Mutating a nanobody against an ArsR-type helix-turn-helix protein

The surface covered by this nanobody was a helical stretch and its neighbouring loops on an HTH ArsR-type domain-containing protein from Micromonosporaceae. It offered a mixture of nonpolar side chains, polar groups and accessible backbone. All structures and changes in binding described here were computed, and none was checked by experiment.

Target sequence: MHERPSGTPPAAETTFALAGAFRALGDPVRLRLLSMIAGAPGGEICVCDLTPAFDLSGPTISHHLRTLREAGLVEAERRASWVYYRPRPEALHRLAEFLQAAEDATSATVH

Starting nanobody: QVQLQESGGGLVQPGGSLRLSCAASGTTIKNSNLGWYRQAPGKERELVASIFLGGIKSYAESVEGRFTISRDNVKNTLYLQMNSLKPEDTAMYYCRDWNSNSWGQGTQVTVSS

Modelled complex:
């Protein structure tokens, strides 16, 4: 293993990760799931508590959760027969920074 | 210490409208996942409307197009506007804040001539 160079990660790596994260959020179910996970009391939520909030099967919910996890937006932890999900704050922060920067640029151009 | 208090229920004729309110104290609802549930006598409690981060909304099929969920962050209050009411909308209506695992006490809606 070699250390990353000092400074900002390569633009291709950052752009690719951002695109993947936005693609994972480009779905109504996944937006609602992220909202529930981010707002969970205690900072985490069991899949068993997520499913009743949706009119969807358990396997369908699990598929969406896997998509969010693979995009780096959430983390999963198995505890015995239960699976818990937590948000990844640093990943969410990067999305928020990108959108905020775009909004700031638009406001400066118009104003 | 979170408290949710519903109001705005009542008796209304079919086709009428009601606006339910859910005033929150002990928490700020701005970034909360919130919902309206209802329970008719002899039936299970069912989710009818939800509001998520960014104002994303979801509705049960039975009420879509007729009910509107919204929140007022200044008044710290959740609303349910119910239009074109039908007898089958008769139920006790509850608000829920998922982020605090809190429920209100309920407000009765009765749709009858």
């Amino acid at each position: 293993m070699h250390e990353r160079p000092s400074g900002t990660p390569p633009a291709a790596e950052t752009t690719f990760a951002l695109a993947g994260a936005f693609r994972a959020l480009g779905d109504p179910v996944r937006l609602r799931l992220l909202s529930m996970i981010a707002g969970a009391p205690g900072g985490e939520i069991c899949v068993c508590d997520l499913t009743p909030a949706f009119d969807l099967s358990g396997p369908t919910i699990s598929h969406h959760l896997r998509t969010l996890r693979e995009a780096g937006l959430v983390e999963a932890e198995r505890r015995a027969s239960w699976v818990y999900y937590r948000p990844r704050p640093e990943a969410l922060h990067r999305l928020a920074e990108f959108l905020q920067a775009a909004e700031d640029a638009t406001s400066a151009t118009v104003h | 210490q979170v408290q949710l208090q519903e109001s705005g229920g009542g008796l209304v004729q079919p086709g009428g409208s009601l606006r339910l309110s859910c005033a929150a104290s002990g928490t700020t609802i701005k970034n909360s996942n919130l919902g309206w549930y209802r329970q008719a006598p002899g039936k299970e409690r069912e989710l009818v409307a939800s509001i998520f981060l960014g104002g994303i909304k979801s509705y049960a099929e039975s009420v879509e197009g007729r009910f509107t969920i919204s929140r007022d962050n200044v008044k710290n209050t959740l609303y349910l506007q119910m239009n074109s009411l039908k007898p089958e909308d008769t139920a006790m209506y509850y608000c829920r804040d998922w982020n605090s695992n809190s429920w209100g006490q309920g407000t009765q809606v009765t749709v009858s001539s």

Residues are numbered sequentially along each chain, without an antibody numbering scheme. In the starting model, the nanobody's three binding loops, CDR1 to CDR3, lay across target residues Leu31, Arg32, Ser35, Met36, Gly39 and Ala53. Each round mutated the baseline, meaning the best design so far, and was compared with it. All mutations were in the nanobody.

Round 1. Mutating glycine 54 to leucine in CDR2 was predicted to be neutral. Neither residue made a lasting contact with the target, so the added hydrocarbon apparently had nothing to rest against. The starting design remained the baseline.

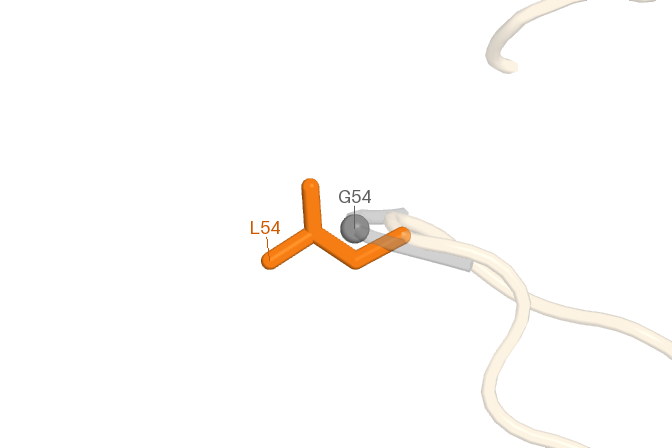
Glycine 54 to leucine, with the old side chain in gray and the new in orange; target residues, blue in these close-ups, are too distant to appear here. Each close-up shows one of several predicted models, with close polar atoms joined by dashes; a bond that most other predictions lack is treated as absent in the text.

Round 2. Asparagine 33 to leucine in CDR1, with tryptophan 98 to methionine and asparagine 101 to leucine in CDR3, ranked far worse. No reliable binding arrangement emerged. Asn33 had hydrogen-bonded to both the side chain and backbone of target Ser35, which a leucine side chain cannot do. Trp98 had rested on target Met36 and Ala53, while Asn101 only grazed target Pro41. Losing either the hydrogen bonds or the broad ring could have been costly.

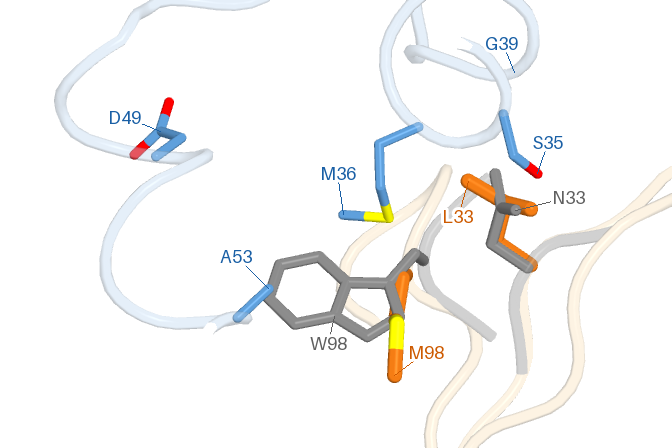
Tryptophan 98 to methionine and asparagine 33 to leucine, overlaid on the earlier pose near target Ser35, Met36 and Ala53.

Round 3. Three CDR2 mutations, phenylalanine 52 to glutamine, isoleucine 56 to glutamine and serine 58 to aspartate, were together predicted to impair binding severely. Phe52 had covered target Arg32, Ser35 and Met36, Ile56 had lain against target Leu31, and Ser58 had brushed Arg32. With all three made polar or charged, the docking became uncertain. Loss of nonpolar packing was a plausible cause, though no single mutation could be blamed.

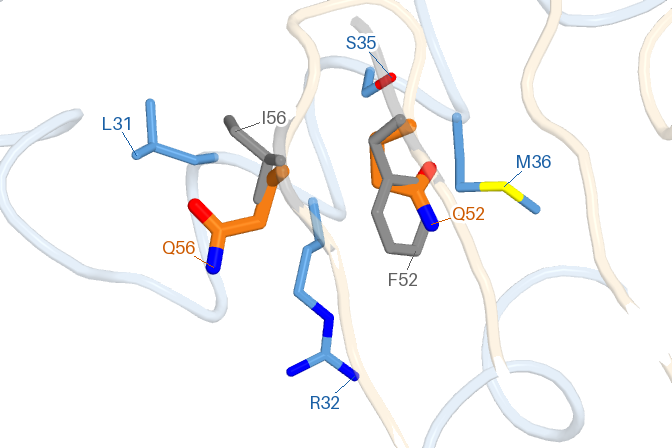
Phenylalanine 52 and isoleucine 56 each to glutamine, overlaid on the earlier pose near target Leu31, Arg32, Ser35 and Met36.

Round 4. Asparagine 99 to arginine in CDR3 underperformed heavily in silico. Asn99 had sat against target Gly39, where the absence of a side chain allows a close approach to the backbone. The mutant could not be placed with confidence, suggesting that a long, positively charged residue suited this spot poorly.

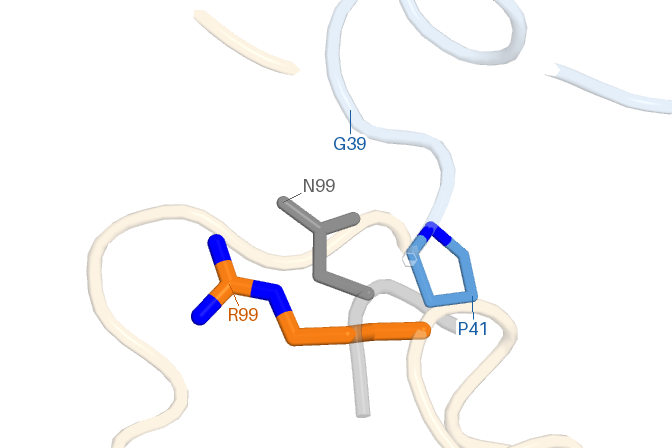
Asparagine 99 to arginine, with target Gly39 and Pro41.

Round 5. Phenylalanine 52 to isoleucine, alone, was predicted to be strongly deleterious. Isoleucine kept this CDR2 position hydrophobic, yet the model no longer settled on a bound arrangement. A shorter, branched side chain probably could not span target Arg32, Ser35 and Met36 as the flat ring had.

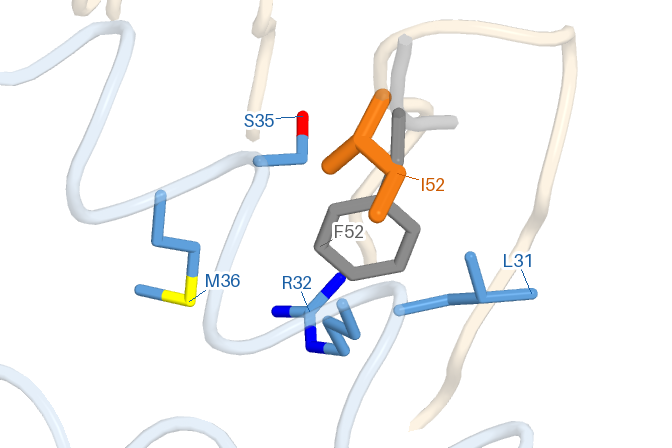
Phenylalanine 52 to isoleucine, with target Leu31, Arg32, Ser35 and Met36.

Round 6. With isoleucine 56 to phenylalanine in CDR2, the design ranked far below the baseline. Ile56 had made a simple nonpolar contact with target Leu31, and the mutant had no dependable pose. The wide, rigid ring may have been the wrong shape for that contact, despite its suitable chemistry.

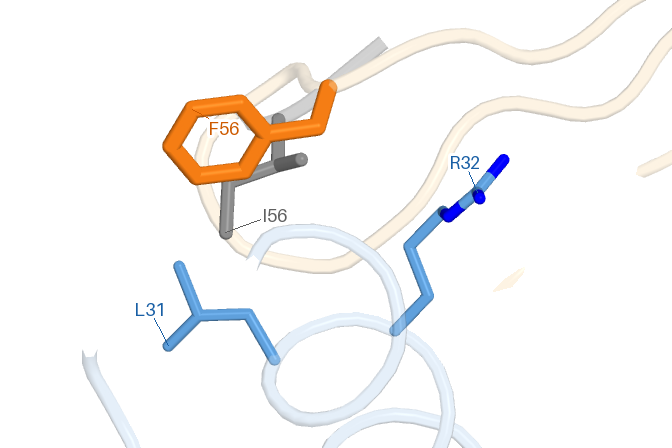
Isoleucine 56 to phenylalanine, with target Leu31 and Arg32.

Round 7. Serine 32 to alanine in CDR1, plus glycine 55 to aspartate and isoleucine 56 to leucine in CDR2, was predicted to diminish binding sharply. Of the original residues, only Ile56 had consistently touched the target, at Leu31, and the new complex was too uncertain to interpret. Moving the side-chain branch might have spoiled that fit, or replacing the flexible glycine might have strained the loop.

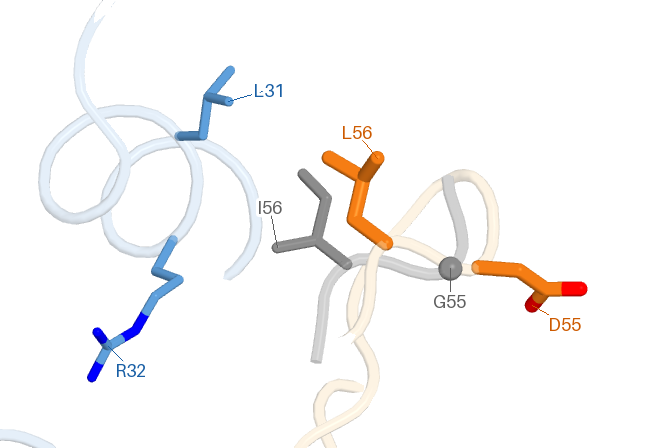
Isoleucine 56 to leucine and glycine 55 to aspartate, with target Leu31 and Arg32.

Round 8. Asparagine 33 to isoleucine, leucine 53 to phenylalanine and isoleucine 56 to lysine together fell far short of the baseline in silico. Asn33 and Leu53 had both packed against and hydrogen-bonded to target Ser35, Leu53 through its own backbone. The mutations removed the asparagine's amide, added bulk beside it and put a charge where Ile56 had met target Leu31. Any of these could explain why no credible pose was found.

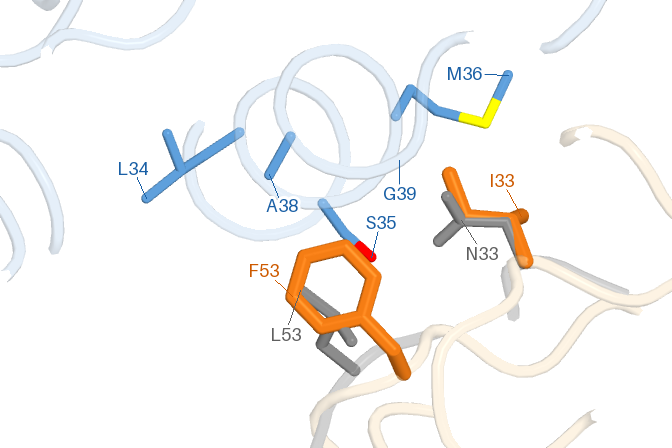
Leucine 53 to phenylalanine and asparagine 33 to isoleucine, overlaid on the earlier pose near target Ser35, Met36 and Ala38.

Round 9. Serine 58 to isoleucine in CDR2, with tryptophan 98 to glycine and asparagine 99 to aspartate in CDR3, was predicted to impair binding greatly. Glycine left no side chain to cover target Met36 and Ala53, and aspartate charged the position that had faced target Gly39. Ser58 had only skimmed target Arg32. The missing ring was a likely reason for the unresolved docking, but it was not tested separately.

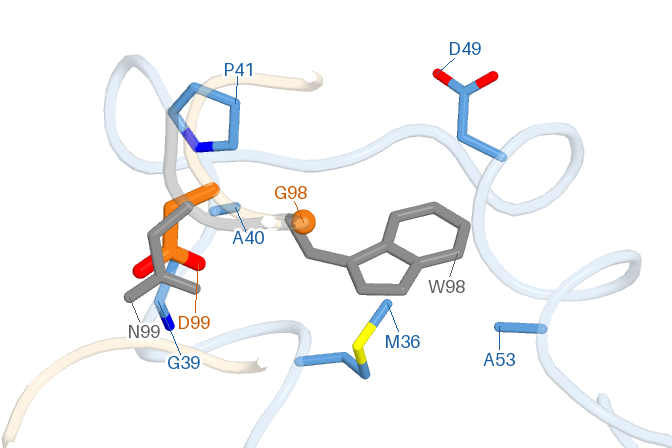
Tryptophan 98 to glycine and asparagine 99 to aspartate, overlaid on the earlier pose near target Met36, Gly39 and Ala53.

Round 10. Leucine 53 to lysine in CDR2 ranked much worse. Lysine could in principle have kept the backbone hydrogen bond to target Ser35, yet the nanobody's placement became unreliable. This suggested that the leucine side chain mattered too, through its packing on Ser35 or its support of the loop.

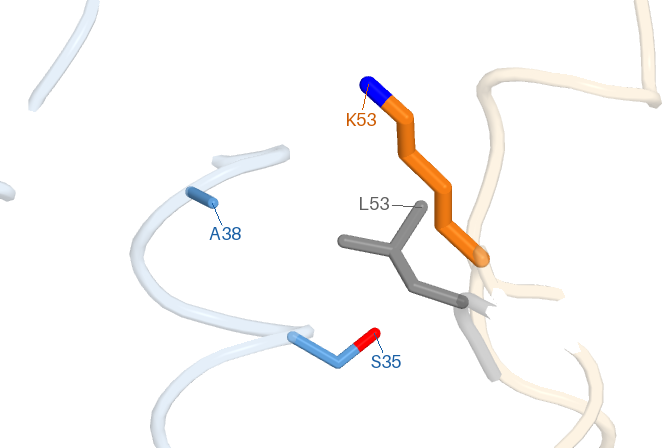
Leucine 53 to lysine, overlaid on the earlier pose near target Ser35 and Ala38.

Round 11. For tryptophan 98 to arginine in CDR3, the prediction was strongly deleterious. Trp98 had covered the nonpolar side chains of target Met36 and Ala53, and arginine gave no convincing complex. Although also large, it probably served this patch poorly because it is flexible and its charge is costly to bury.

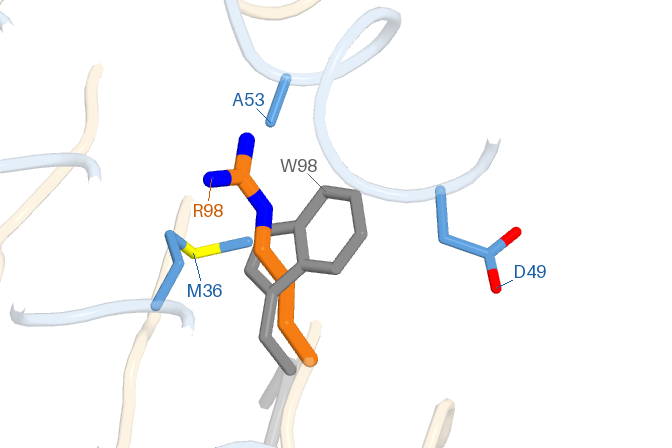
Tryptophan 98 to arginine, overlaid on the earlier pose near target Met36, Asp49 and Ala53.

Round 12. Asparagine 33 to tyrosine, phenylalanine 52 to leucine and asparagine 101 to valine, one in each CDR, underperformed by a wide margin in silico. Asn33 and Phe52 had shared target Ser35 and Met36, whereas Asn101 lay at the fringe by target Pro41. The binding mode became uncertain, perhaps because one central residue had grown while the other lost its ring.

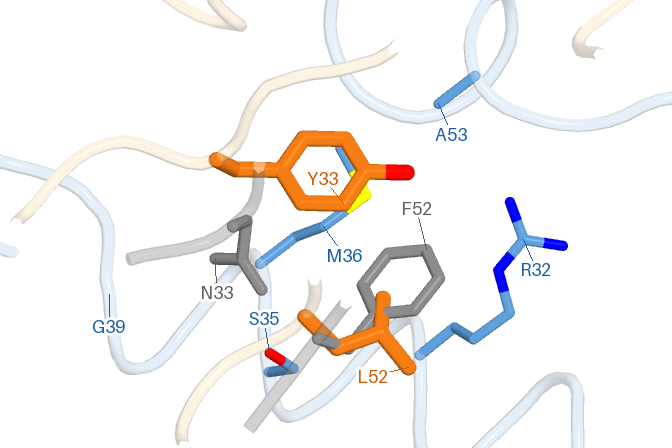
Asparagine 33 to tyrosine and phenylalanine 52 to leucine, with target Arg32, Ser35 and Met36.

Round 13. Phenylalanine 52 to leucine, now by itself, was predicted to diminish binding drastically. It left no trustworthy pose, so this mutation could have accounted for round 12 unaided. Two aliphatic replacements had now failed alone, implying that the surface formed by target Arg32, Ser35 and Met36 favored an aromatic face. The starting design was still the baseline.

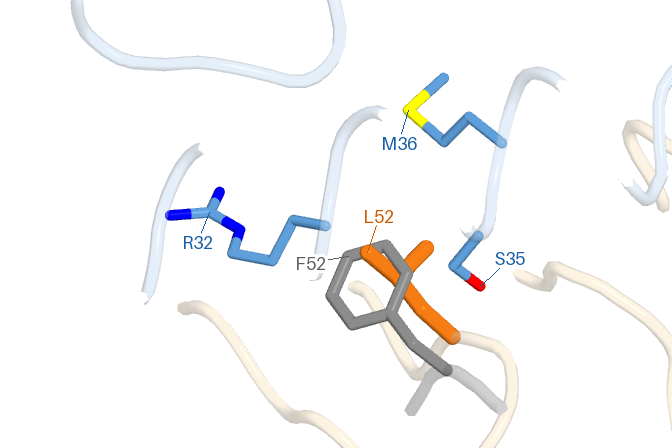
Phenylalanine 52 to leucine, with target Arg32, Ser35 and Met36.

Round 14. Isoleucine 56 to methionine and lysine 57 to alanine in CDR2, with tryptophan 98 to tyrosine in CDR3, were predicted to improve binding. Met56 kept the contact with target Leu31 and also reached Arg32, plausibly because it is unbranched and flexible. Lys57 had made no lasting contact, but the backbone of Ala57 hydrogen-bonded to target Arg32. Tyr98 preserved aromatic packing on target Met36 and Ala53. Unmutated nanobody residues also gained contacts: framework Tyr37 and CDR2 Ser50 hydrogen-bonded to the backbones of target Pro52 and Ala53, respectively, and framework Leu47 met target Phe54. The nanobody may have seated more closely, although no one mutation could be credited. All three entered the baseline.

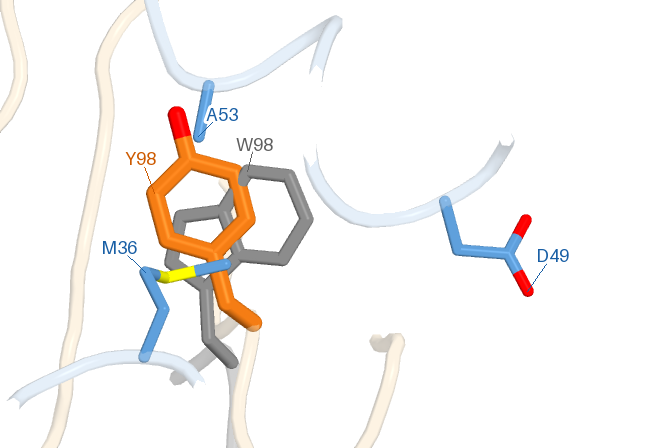
Tryptophan 98 to tyrosine, with target Met36, Asp49 and Ala53.

Round 15. Asparagine 33 to histidine, serine 58 to aspartate and tyrosine 98 to leucine ranked far worse than the new baseline. The mutations altered the hydrogen-bond partner of target Ser35, charged a position that now packed against target Arg32, and removed the ring from target Met36 and Ala53. The pose was no longer well defined. Any attraction between aspartate and Arg32 was apparently insufficient to rescue the combination.

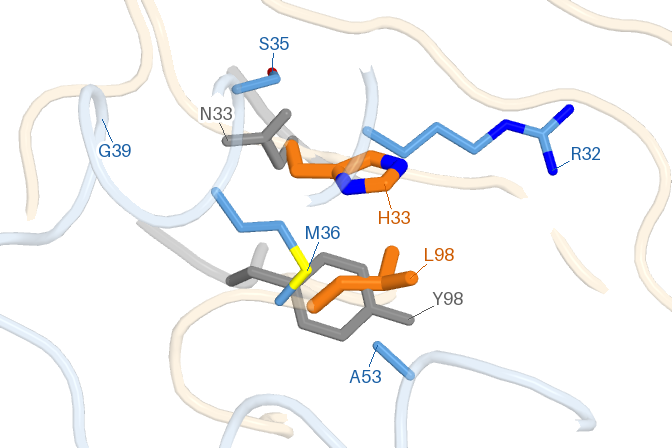
Asparagine 33 to histidine and tyrosine 98 to leucine, with target Arg32, Ser35, Met36 and Ala53.

Round 16. Serine 100 to threonine in CDR3 was predicted to be beneficial. Neither residue consistently touched the target, so the contacts did not explain the gain. Threonine's extra methyl group might have steadied the loop carrying Tyr98 and Asn99. Thr100 was carried forward.

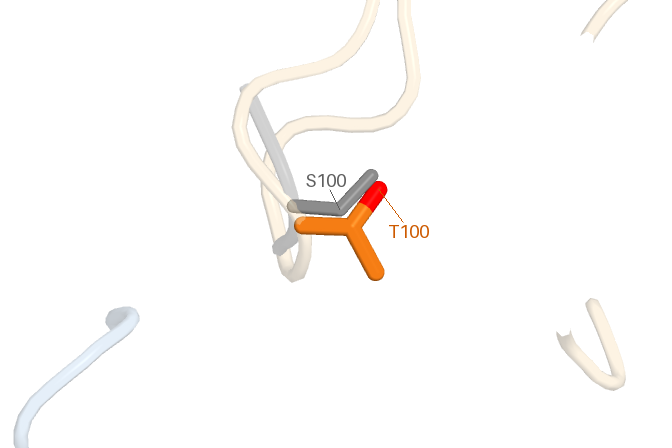
Serine 100 to threonine, with no target residue near enough to be drawn.

Round 17. Serine 32 to alanine, glycine 54 to leucine and asparagine 101 to aspartate, one per CDR, outperformed the baseline in silico. None of the new residues held a contact with the target, and the faint touch between Asn101 and target Pro41 was gone. The contacts therefore offered no explanation. Leu54 had been neutral in the starting design, but its share here, like those of the other two, was unknown. All three were kept.

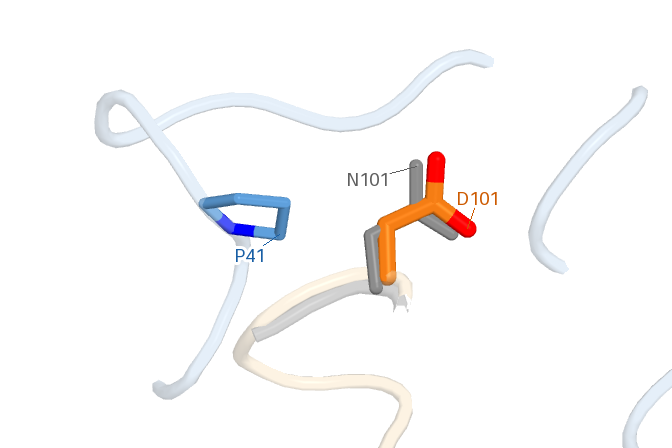
Asparagine 101 to aspartate, with target Pro41.

The round 17 design was the best overall, ranking far above the start with a confidently predicted interface. It carried Ala32, Leu54, Met56, Ala57, Tyr98, Thr100 and Asp101. In its model, framework Leu47 lay against target Ala53, Phe54 and Asp55, the backbone of framework Glu61 hydrogen-bonded to Asp55, and nanobody Phe52 also reached target Phe54.

Final nanobody: QVQLQESGGGLVQPGGSLRLSCAASGTTIKNANLGWYRQAPGKERELVASIFLLGMASYAESVEGRFTISRDNVKNTLYLQMNSLKPEDTAMYYCRDYNTDSWGQGTQVTVSS

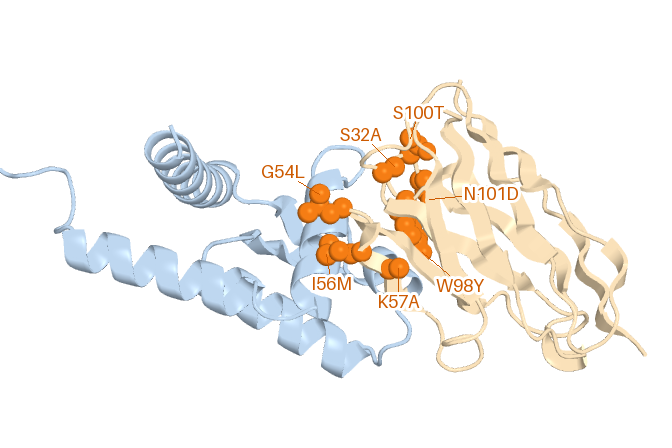
The final complex, with the target in pale blue, the nanobody in pale orange and side chains that differ from the start as orange spheres.

For this target, the predictions favored a core built around its Arg32, Ser35 and Met36. On the nanobody, that meant phenylalanine at 52 across all three, leucine at 53 against Ser35, and asparagine at 33 to hydrogen-bond with Ser35, although Asn33 was never mutated alone. Around this core they favored an aromatic ring at 98 over target Met36 and Ala53, a compact asparagine at 99 against target Gly39, and a nonpolar chain at 56 on target Leu31. The best design used tyrosine at 98 and methionine at 56, with small residues at 57 and 58 beside target Arg32. Nanobody Tyr37, Leu47, Ser50 and Glu61 extended the interface along target Pro52 to Asp55.

The predictions argued against aliphatic replacements at 52, phenylalanine at 56, and long, positively charged side chains at 53, 98 or 99. Positions outside the steady contacts, namely 32, 54, 100 and 101, left more room for change, though the contacts did not account for the gains predicted there.